Interviewer: What surface of the target does this binder cover?

Designer: The target is 5-carboxymethyl-2-hydroxymuconate isomerase from Pseudomonadota. The binder, a nanobody, covers a helical stretch near the start of the chain, the end of a strand and some neighbouring loops. All the structures and effects we discuss are computed predictions, with no experimental test behind them.

Interviewer: The target sequence is: MPHCVIECPAELAQAPQIMPLMQAVHQAAVASGLFETPDIKVRVLPSAHYLVGGQPDAFVHVTTHILAGRSEQQKKQLADAVARAACAQLPQVAMITSEVRDIQREAYSNRRQAMAG

The starting nanobody is: QVQLVESGGGLVQAGGSLRLSCAASGSTSSLNTAGWYRQAPGKERELVAAIDLASGSTYYADSVKGRFTISRDNAKNTVYLQMNSLKPEDTAVYYCAAIDLSRLRNYWGQGTQVTVSS

The two are predicted to dock like this:
């Protein structure tokens, strides 16, 4: 179920680091033990315009959307693991952040639920 | 500020090998990562392989793992792509690319054609 959304400058999204970064985030989610591997989705949303501290400096922010029900400790550990994975891939980027957000189960659907008779 | 020049492309029969070179000139000490992209007619450009110029860590697309090897010679400011066991689906224009992360500047070569005949 998790949706790992990487936000970064468009320049980084077009750079050779992007696929290693996506793969590292995927592997951090795998290593968490919280998900079945085929359910993990990773994507990049490039920003054409951005400021960090008022300057057009590099940043990466990863939001991992998961179904509600995990403990705060599990979510913190996942956010930290994803941040560490990004830091390892991008040692020259100072502004790297990661968060985990709950998806409300009562407002969530998928192909299986939609197709259920 | 940085210029990338590819060489080594050409026509080869399936199962053959080619070695691509990407020579960098200019302010090359600021480059963090280099890589090879390819684009076949009617397809989106895809990353084939990448290398961290400081650590030597590598990445490969699944379609080329085990057949292609990226390497670097930092003294010559050159990155190589050794392509073995070539298949017709490897036919594409291959582009060298590099990034300076501190300036968020991408540099691209002009491309070199690789054609694999069946």
């Amino acid at each position: 179920m998790p949706h790992c959304v990487i936000e970064c400058p468009a320049e980084l999204a077009q750079a050779p680091q992007i696929m290693p970064l996506m793969q590292a985030v995927h592997q951090a989610a795998v290593a968490s033990g919280l998900f079945e591997t085929p359910d993990i989705k990773v994507r990049v949303l490039p920003s054409a315009h951005y400021l960090v501290g008022g300057q057009p400096d590099a940043f990466v922010h990863v939001t991992t959307h998961i179904l509600a029900g995990r403990s705060e400790q599990q979510k913190k550990q996942l956010a930290d693991a994803v941040a560490r994975a990004a830091c390892a891939q991008l040692p020259q980027v100072a502004m790297i952040t990661s968060e985990v957000r709950d998806i409300q189960r009562e407002a969530y659907s998928n192909r299986r639920q939609a197709m259920a008779g | 500020q940085v210029q990338l020049v590819e060489s080594g492309g050409g026509l080869v029969q399936a199962g053959g090998s080619l070695r691509l070179s990407c020579a960098a000139s200019g302010s090359t000490s600021s480059l963090n990562t280099a890589g090879w992209y390819r684009q076949a007619p009617g397809k989106e450009r895809e990353l084939v392989a990448a290398i961290d110029l400081a650590s030597g860590s590598t990445y490969y697309a699944d379609s080329v793992k085990g057949r292609f090897t990226i390497s670097r010679d930092n003294a010559k400011n050159t990155v190589y792509l050794q392509m073995n066991s070539l298949k017709p689906e490897d036919t594409a224009v291959y582009y060298c690319a590099a990034i300076d992360l501190s300036r968020l500047r991408n540099y691209w070569g002009q491309g070199t054609q690789v054609t694999v005949s069946s």

Numbering runs sequentially along each chain, without an antibody scheme. How do the two meet?

Designer: The binder's Thr33, Tyr37, Leu47 and Ala50 gather around the target's Pro16, while Tyr59 of CDR2 lies over the target's Met19 and Pro20. In CDR3, Ile99 rests against the target's Leu12 and Ala15, Leu101 reaches its Gln17 and Gln92, and Leu104 meets its Pro9, Glu11, Tyr50 and Ala58. The binder's Asn106 hydrogen-bonds to the backbone of target Glu11.

Interviewer: Each mutant is built on the leading design at that point, which we call the template. What happens with A97I and I99F, both in CDR3?

Designer: Predicted affinity increases greatly. Ala97 only grazes the target's Pro16, whereas isoleucine sits against it. Phe99 keeps the contacts with target Leu12 and Ala15 and adds Glu11 and Gln17. The larger hydrophobic side chains probably cover the helical surface better, although the binder's Tyr37 and Asn32 lose some contact. Both mutations enter the template.

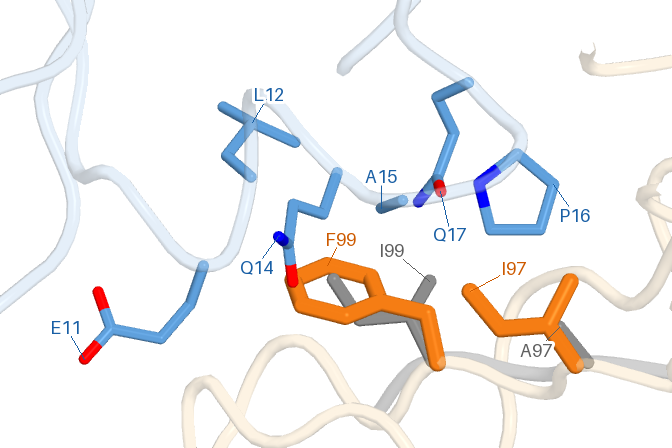
I99F and A97I beside target Glu11, Leu12 and Gln14 through Gln17, with old side chains gray, new ones orange and target residues blue. In every panel, a dashed line is a polar contact in that particular model; some don't hold up in repeat predictions, and the text doesn't count them.

Interviewer: What about L104Y, further along CDR3?

Designer: Predicted binding is much weaker. Leu104 nestles among the target's Pro9, Tyr50, Asp57 and Ala58, and with tyrosine the model cannot place the binder reliably. A rigid ring with a polar tip may fit poorly there. The template keeps leucine.

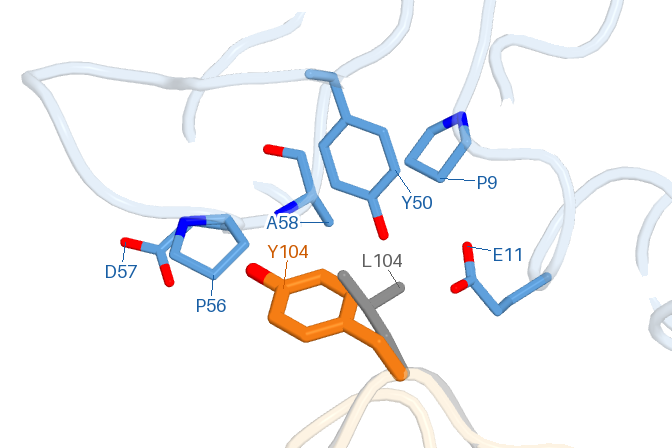
L104Y overlaid on the template's pose, near target Pro9, Tyr50, Asp57 and Ala58.

Interviewer: And A50M, I97L and L104R together?

Designer: By the model, this mutant is far less likely to bind, and it has no dependable pose. Ala50 in CDR2 and Ile97 both touch the target's Pro16, so two of its neighbours change shape while a charge replaces the hydrophobic Leu104. Any of these could be responsible, and none is kept.

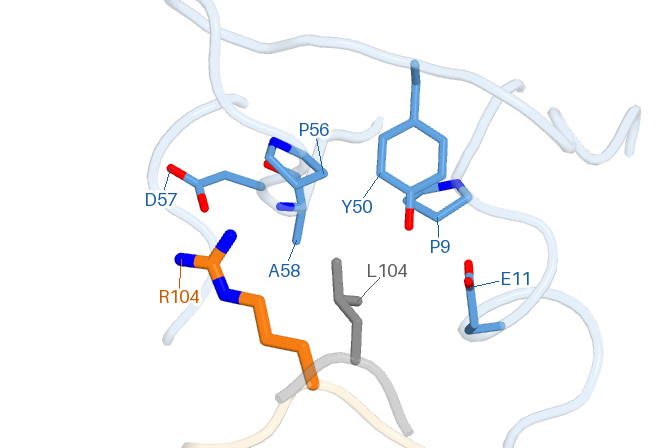
L104R overlaid on the template's pose, near target Tyr50, Asp57 and Ala58.

Interviewer: How do N32D, I97A and S102V fare?

Designer: Predicted binding is essentially unchanged, so the template stays. In CDR1, Asp32 forms a hydrogen bond to the target's Gln17, which asparagine only brushes. Ala97 largely lets go of target Pro16, while the binder's Tyr37 regains it. Neither serine nor valine at 102 has a lasting contact. This hints that Phe99 matters more than Ile97, though the other changes could mask a loss.

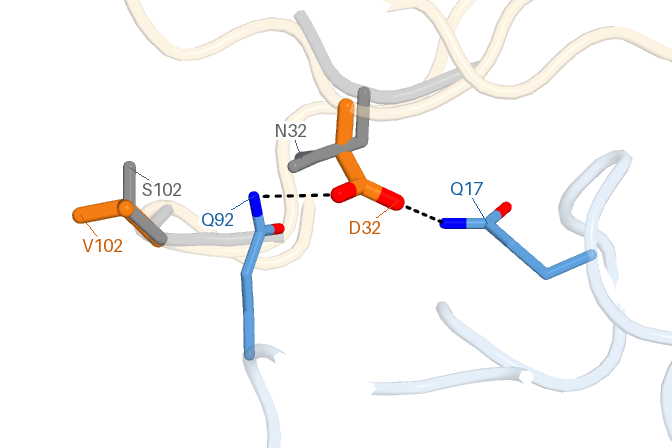
N32D and S102V, with target Gln17 and Gln92.

Interviewer: What comes of Y59L, F99I and N106S?

Designer: Predicted affinity decreases sharply, and the mutant is set aside. It gives up the Tyr59 ring over the target's Met19, Pro20 and Gln23, removes the broad Phe99 ring and shortens the side chain bonded to target Glu11. With no trustworthy pose, those effects cannot be separated.

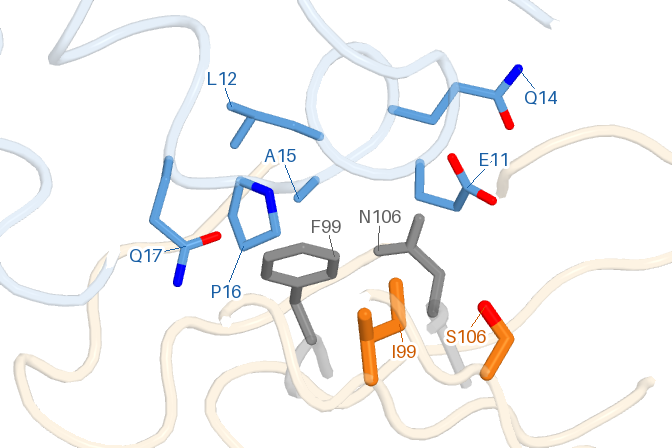
F99I and N106S beside target Glu11, Leu12, Ala15 and Gln17.

Interviewer: And Y59S alone?

Designer: Predicted binding is improved. Serine still touches the target's Met19 and Pro20, and the backbone of the binder's Tyr60 now hydrogen-bonds to target Gln23, which the old ring contacted. The smaller side chain plausibly lets the backbone approach. Elsewhere, Asn106 gains target Ala15 and Leu104 loses target Pro9. Ser59 joins the template.

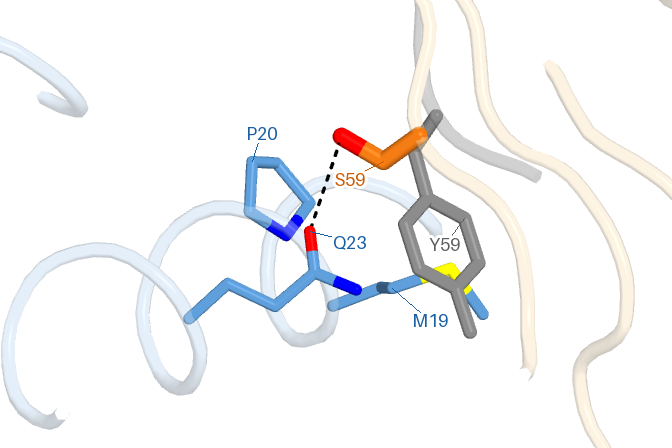
Y59S with target Met19, Pro20 and Gln23.

Interviewer: What does the model make of G35D, L104P and N106L?

Designer: Predicted binding is greatly reduced, with no reliable placement. Gly35 in CDR1 lightly touches the target's Pro16, so aspartate puts a charge beside a nonpolar ring. Proline constrains CDR3, and Leu106 cannot make asparagine's side-chain hydrogen bond. Each is a possible cause, and the template stands.

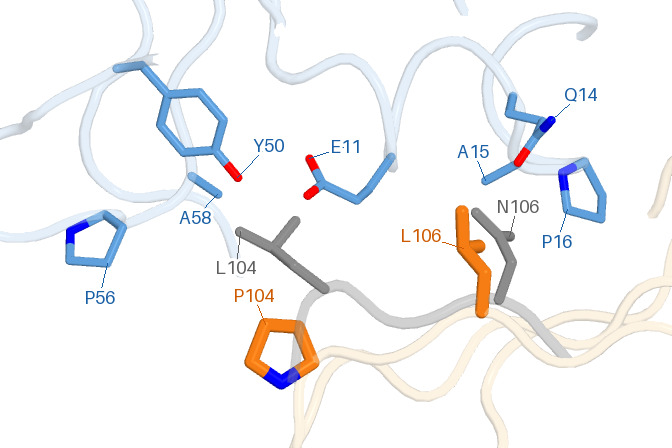
L104P and N106L overlaid on the template's pose, near target Glu11, Ala15, Tyr50 and Ala58.

Interviewer: What about A50F by itself?

Designer: Predicted affinity falls steeply, so alanine stays. The binder's Ala50 already touches the target's Pro16 with only a methyl group. The phenylalanine mutant yields no convincing complex, which suggests there is too little room for a ring.

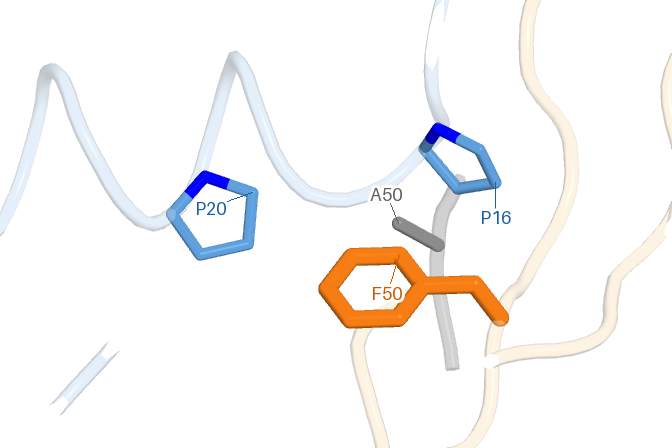
A50F beside target Pro16 and Pro20.

Interviewer: How does L104Y do with Ser59 in place?

Designer: Predicted binding is again much weaker, and leucine is retained. This time there is a pose to inspect. Tyrosine keeps the target's Ala58 but trades its Tyr50 and Asp57 for Pro9 and Leu12. The binder also loses the contacts of Ser59 with target Pro20 and Leu101 with target Val93, along with the Tyr60 hydrogen bond. Accommodating the ring seems to disturb the wider interface.

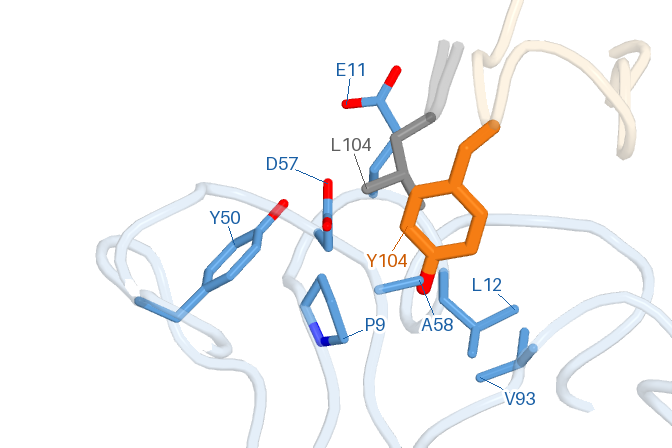
L104Y among target Pro9, Leu12, Tyr50, Asp57 and Ala58.

Interviewer: And L104R with N106H?

Designer: The model finds this mutant far less likely to bind and cannot settle on a pose. Arginine might seem suited to the target's nearby Glu11 and Asp57, but it replaces a compact hydrophobic contact, while histidine alters the group bonded to the Glu11 backbone. Neither is carried forward.

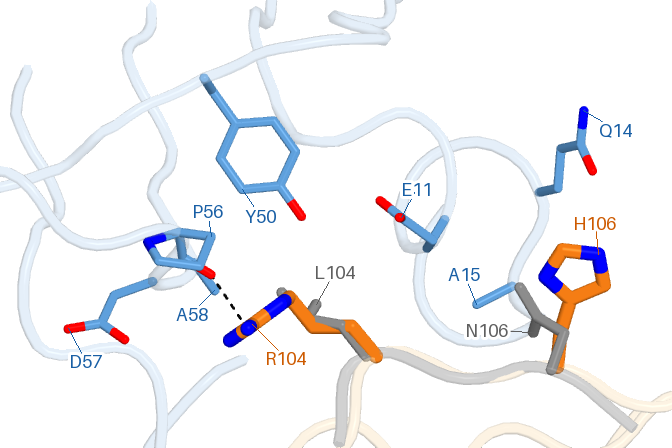
L104R and N106H near target Glu11, Ala15, Tyr50 and Asp57.

Interviewer: What happens with T33I, G35R and L104P?

Designer: There is a large decrease in predicted affinity, and no credible pose. Thr33 in CDR1 lies against the target's Pro16 and Gln17, and isoleucine removes its hydroxyl. Arginine adds bulk and charge near the same proline, while Pro104 may distort CDR3. The cause is unresolved, and the template is unchanged.

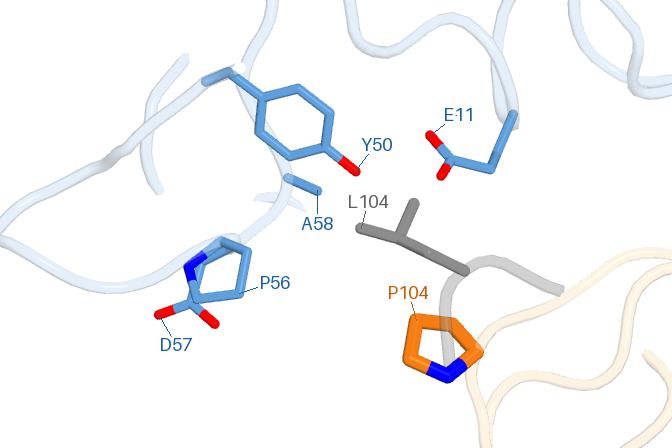
L104P overlaid on the template's pose, near target Tyr50, Asp57 and Ala58.

Interviewer: What does G35V do alone?

Designer: It makes predicted binding much weaker, leaving the binder's position uncertain. Glycine's faint contact with the target's Pro16 could look like a gap to fill, yet even a modest hydrophobic side chain is poorly tolerated. The space may be too tight, or the nanobody may need glycine's flexibility. Gly35 stays.

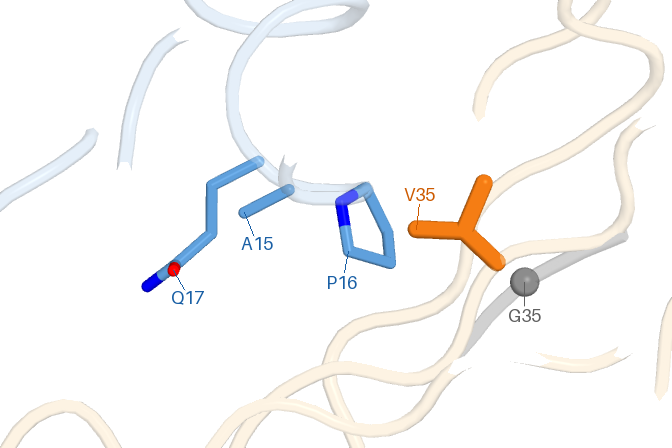
G35V overlaid on the template's pose, beside target Ala15, Pro16 and Gln17.

Interviewer: How about A50V, L101G and N106L?

Designer: Predicted binding is reduced, so these are dropped. Val50 still meets the target's Pro16, but Gly101 gives up most of leucine's contact with target Gln92 and Val93. Leu106 lies against target Glu11, Gln14 and Ala15, and bonds to Glu11 through its own backbone. The binder shifts, with Thr33 leaving target Pro16, and Leu47 and Ser59 leaving target Met19. New CDR3 contacts apparently do not make up for the losses.

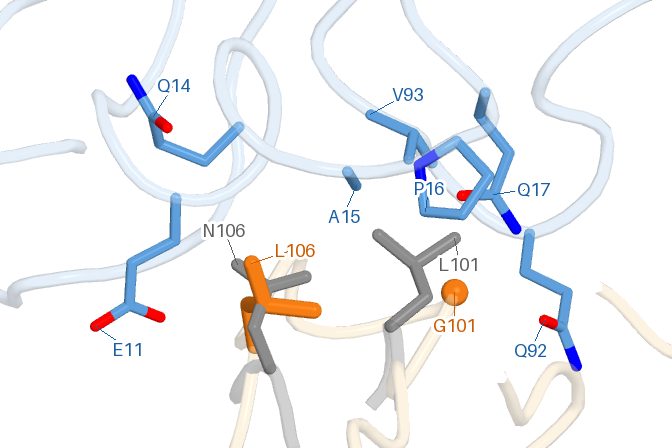
N106L and L101G with target Glu11, Gln14, Ala15, Gln92 and Val93.

Interviewer: And G35E?

Designer: Predicted affinity drops heavily, and no pose is well supported. Glutamate would put a long, charged side chain where glycine just reaches the target's Pro16. Since valine also fares badly, size is a likelier common explanation than charge. The template keeps glycine.

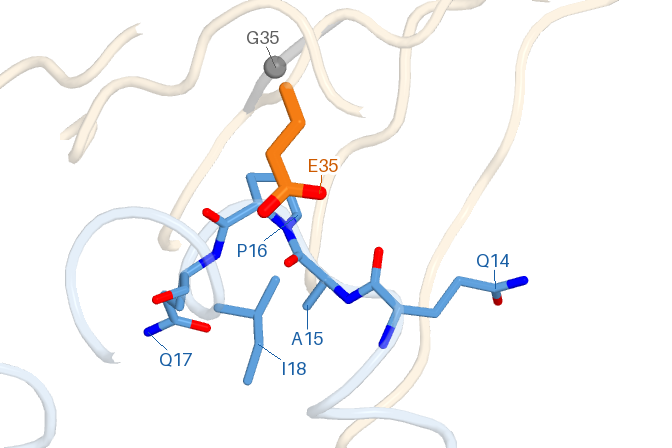
G35E overlaid on the template's pose, beside target Gln14 through Ile18.

Interviewer: What is the result of T33N, F99Y and L101G?

Designer: Predicted binding is about the same, and the template remains. Asn33 keeps the target's Pro16 and Gln17 and adds a hydrogen bond to the Gln17 backbone. Tyr99 holds target Leu12 and Ala15 but loses Glu11 and Gln17, while Gly101 scarcely reaches target Gln92. The new bond may offset the lost packing.

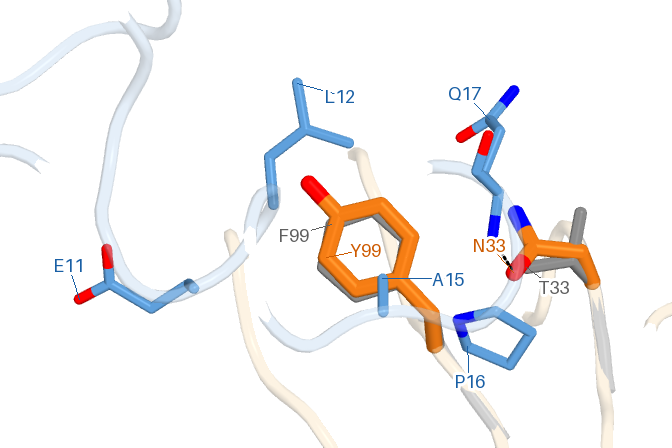
F99Y and T33N beside target Leu12, Ala15, Pro16 and Gln17.

Interviewer: What about N32R with S59T?

Designer: By the model, this mutant is less likely to bind, so neither mutation stays. Arg32 reaches the target's Pro91, where asparagine only skims Gln17 and Gln92. Thr59 touches target Met19 and Pro20 just as serine does, and Leu104 exchanges target Asp57 for Pro9. These contacts offer no clear explanation.

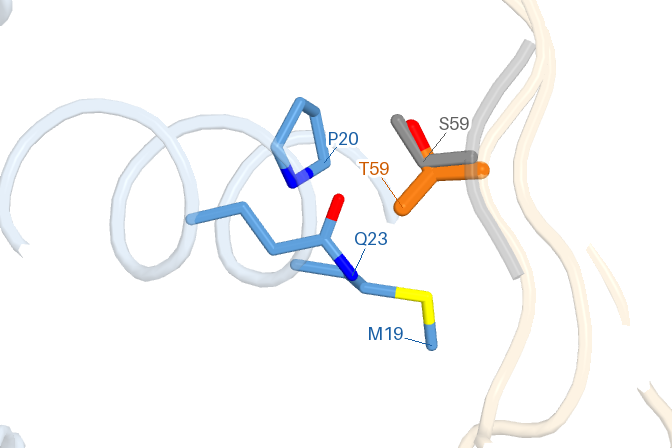
S59T with target Met19, Pro20 and Gln23.

Interviewer: And T33V, G35D and L104G?

Designer: Predicted binding is far weaker, without a dependable pose. Valine removes the hydroxyl near the target's Gln17, and Gly104 has no side chain to meet target Tyr50, Asp57 and Ala58. Asp35 could be enough on its own, judging by the single mutations there. All are discarded.

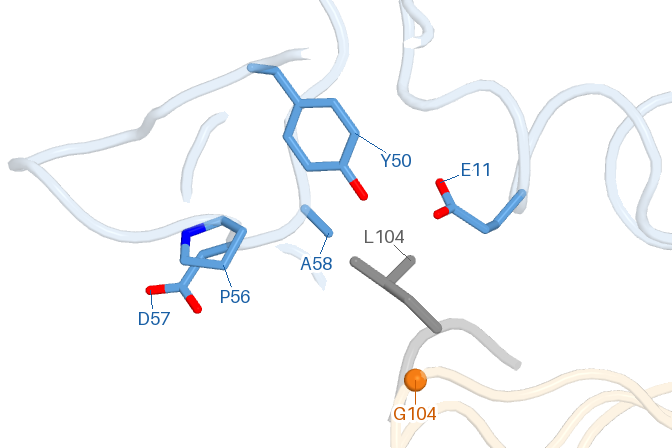
L104G overlaid on the template's pose, near target Tyr50, Asp57 and Ala58.

Interviewer: How do T33V, F99H and L101F turn out?

Designer: Predicted affinity decreases greatly, and the template holds. Histidine puts a smaller, more polar ring by the target's Leu12 and Ala15, Val33 cannot offer a side-chain hydrogen bond, and Phe101 adds bulk near target Gln92 and Val93. The model gives no firm placement, so no single mutation can be blamed.

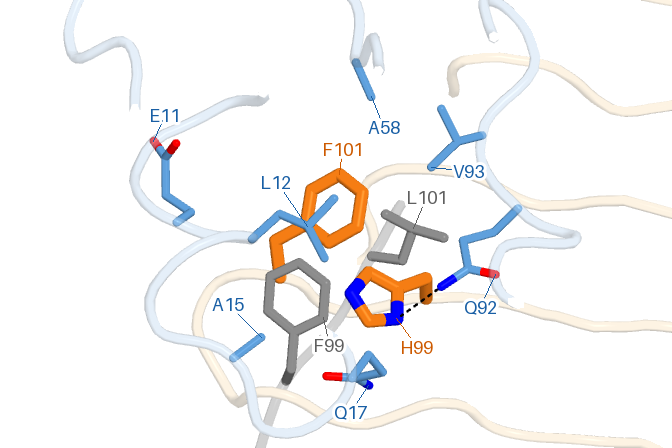
L101F and F99H near target Leu12, Ala15, Gln92 and Val93.

Interviewer: What about N32D, L101F and L104I?

Designer: Predicted binding is stronger. Phe101 keeps the target's Gln92 and Val93 and extends to its Ala58. Ile104 retains Ala58 while releasing target Tyr50 and Asp57, and the binder's Asn106 gains hydrogen bonds to target Glu11. Asp32, like asparagine, has only glancing contact. The ring and the branched side chain may fit well together around Ala58, but their contributions are not isolated. All three enter the template.

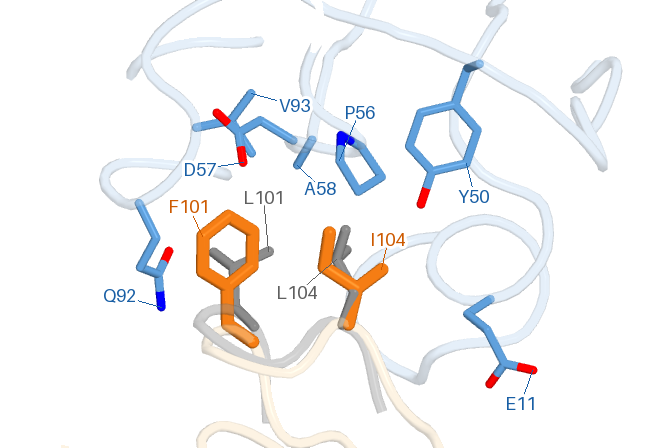
L104I and L101F among target Tyr50, Asp57, Ala58, Gln92 and Val93.

Interviewer: Which design comes out best overall?

Designer: That one, carrying N32D, Y59S, A97I, I99F, L101F and L104I. Its predicted binding is much stronger than that of the starting nanobody, and the model is confident in its interface.

Its sequence is: QVQLVESGGGLVQAGGSLRLSCAASGSTSSLDTAGWYRQAPGKERELVAAIDLASGSTSYADSVKGRFTISRDNAKNTVYLQMNSLKPEDTAVYYCIAFDFSRIRNYWGQGTQVTVSS

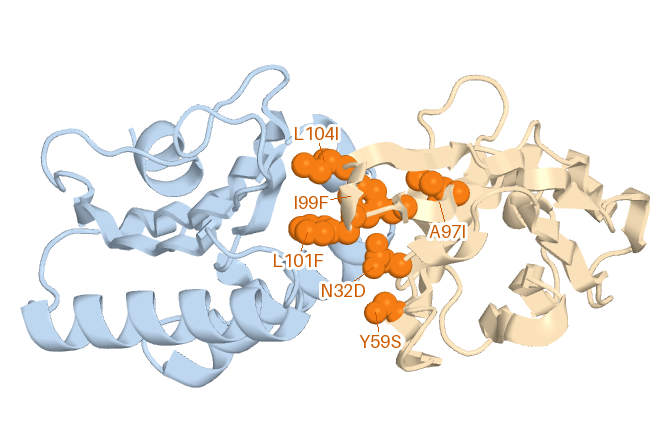
The final complex, with the target pale blue, the binder pale orange and side chains that differ from the start as orange spheres.

Interviewer: So what does this target want from a binder?

Designer: The predictions favor a close fit around the target's Pro16, supplied by the binder's Thr33, Leu47, Ala50 and Ile97, with glycine left at 35. In CDR3 they favor an aromatic ring at 99 over target Leu12 and Ala15, and phenylalanine at 101 paired with a compact aliphatic side chain at 104 around target Ala58.

They also favor serine at 59 and hydrogen bonds from the binder's Thr33, Tyr37, Tyr60 and Asn106 to the target's Gln17, Gln14, Gln23 and Glu11, respectively. The clearest things to avoid are added bulk at 35, phenylalanine at 50 and tyrosine at 104. Arginine, proline and glycine at 104 also look unfavorable, though they appear only alongside other mutations.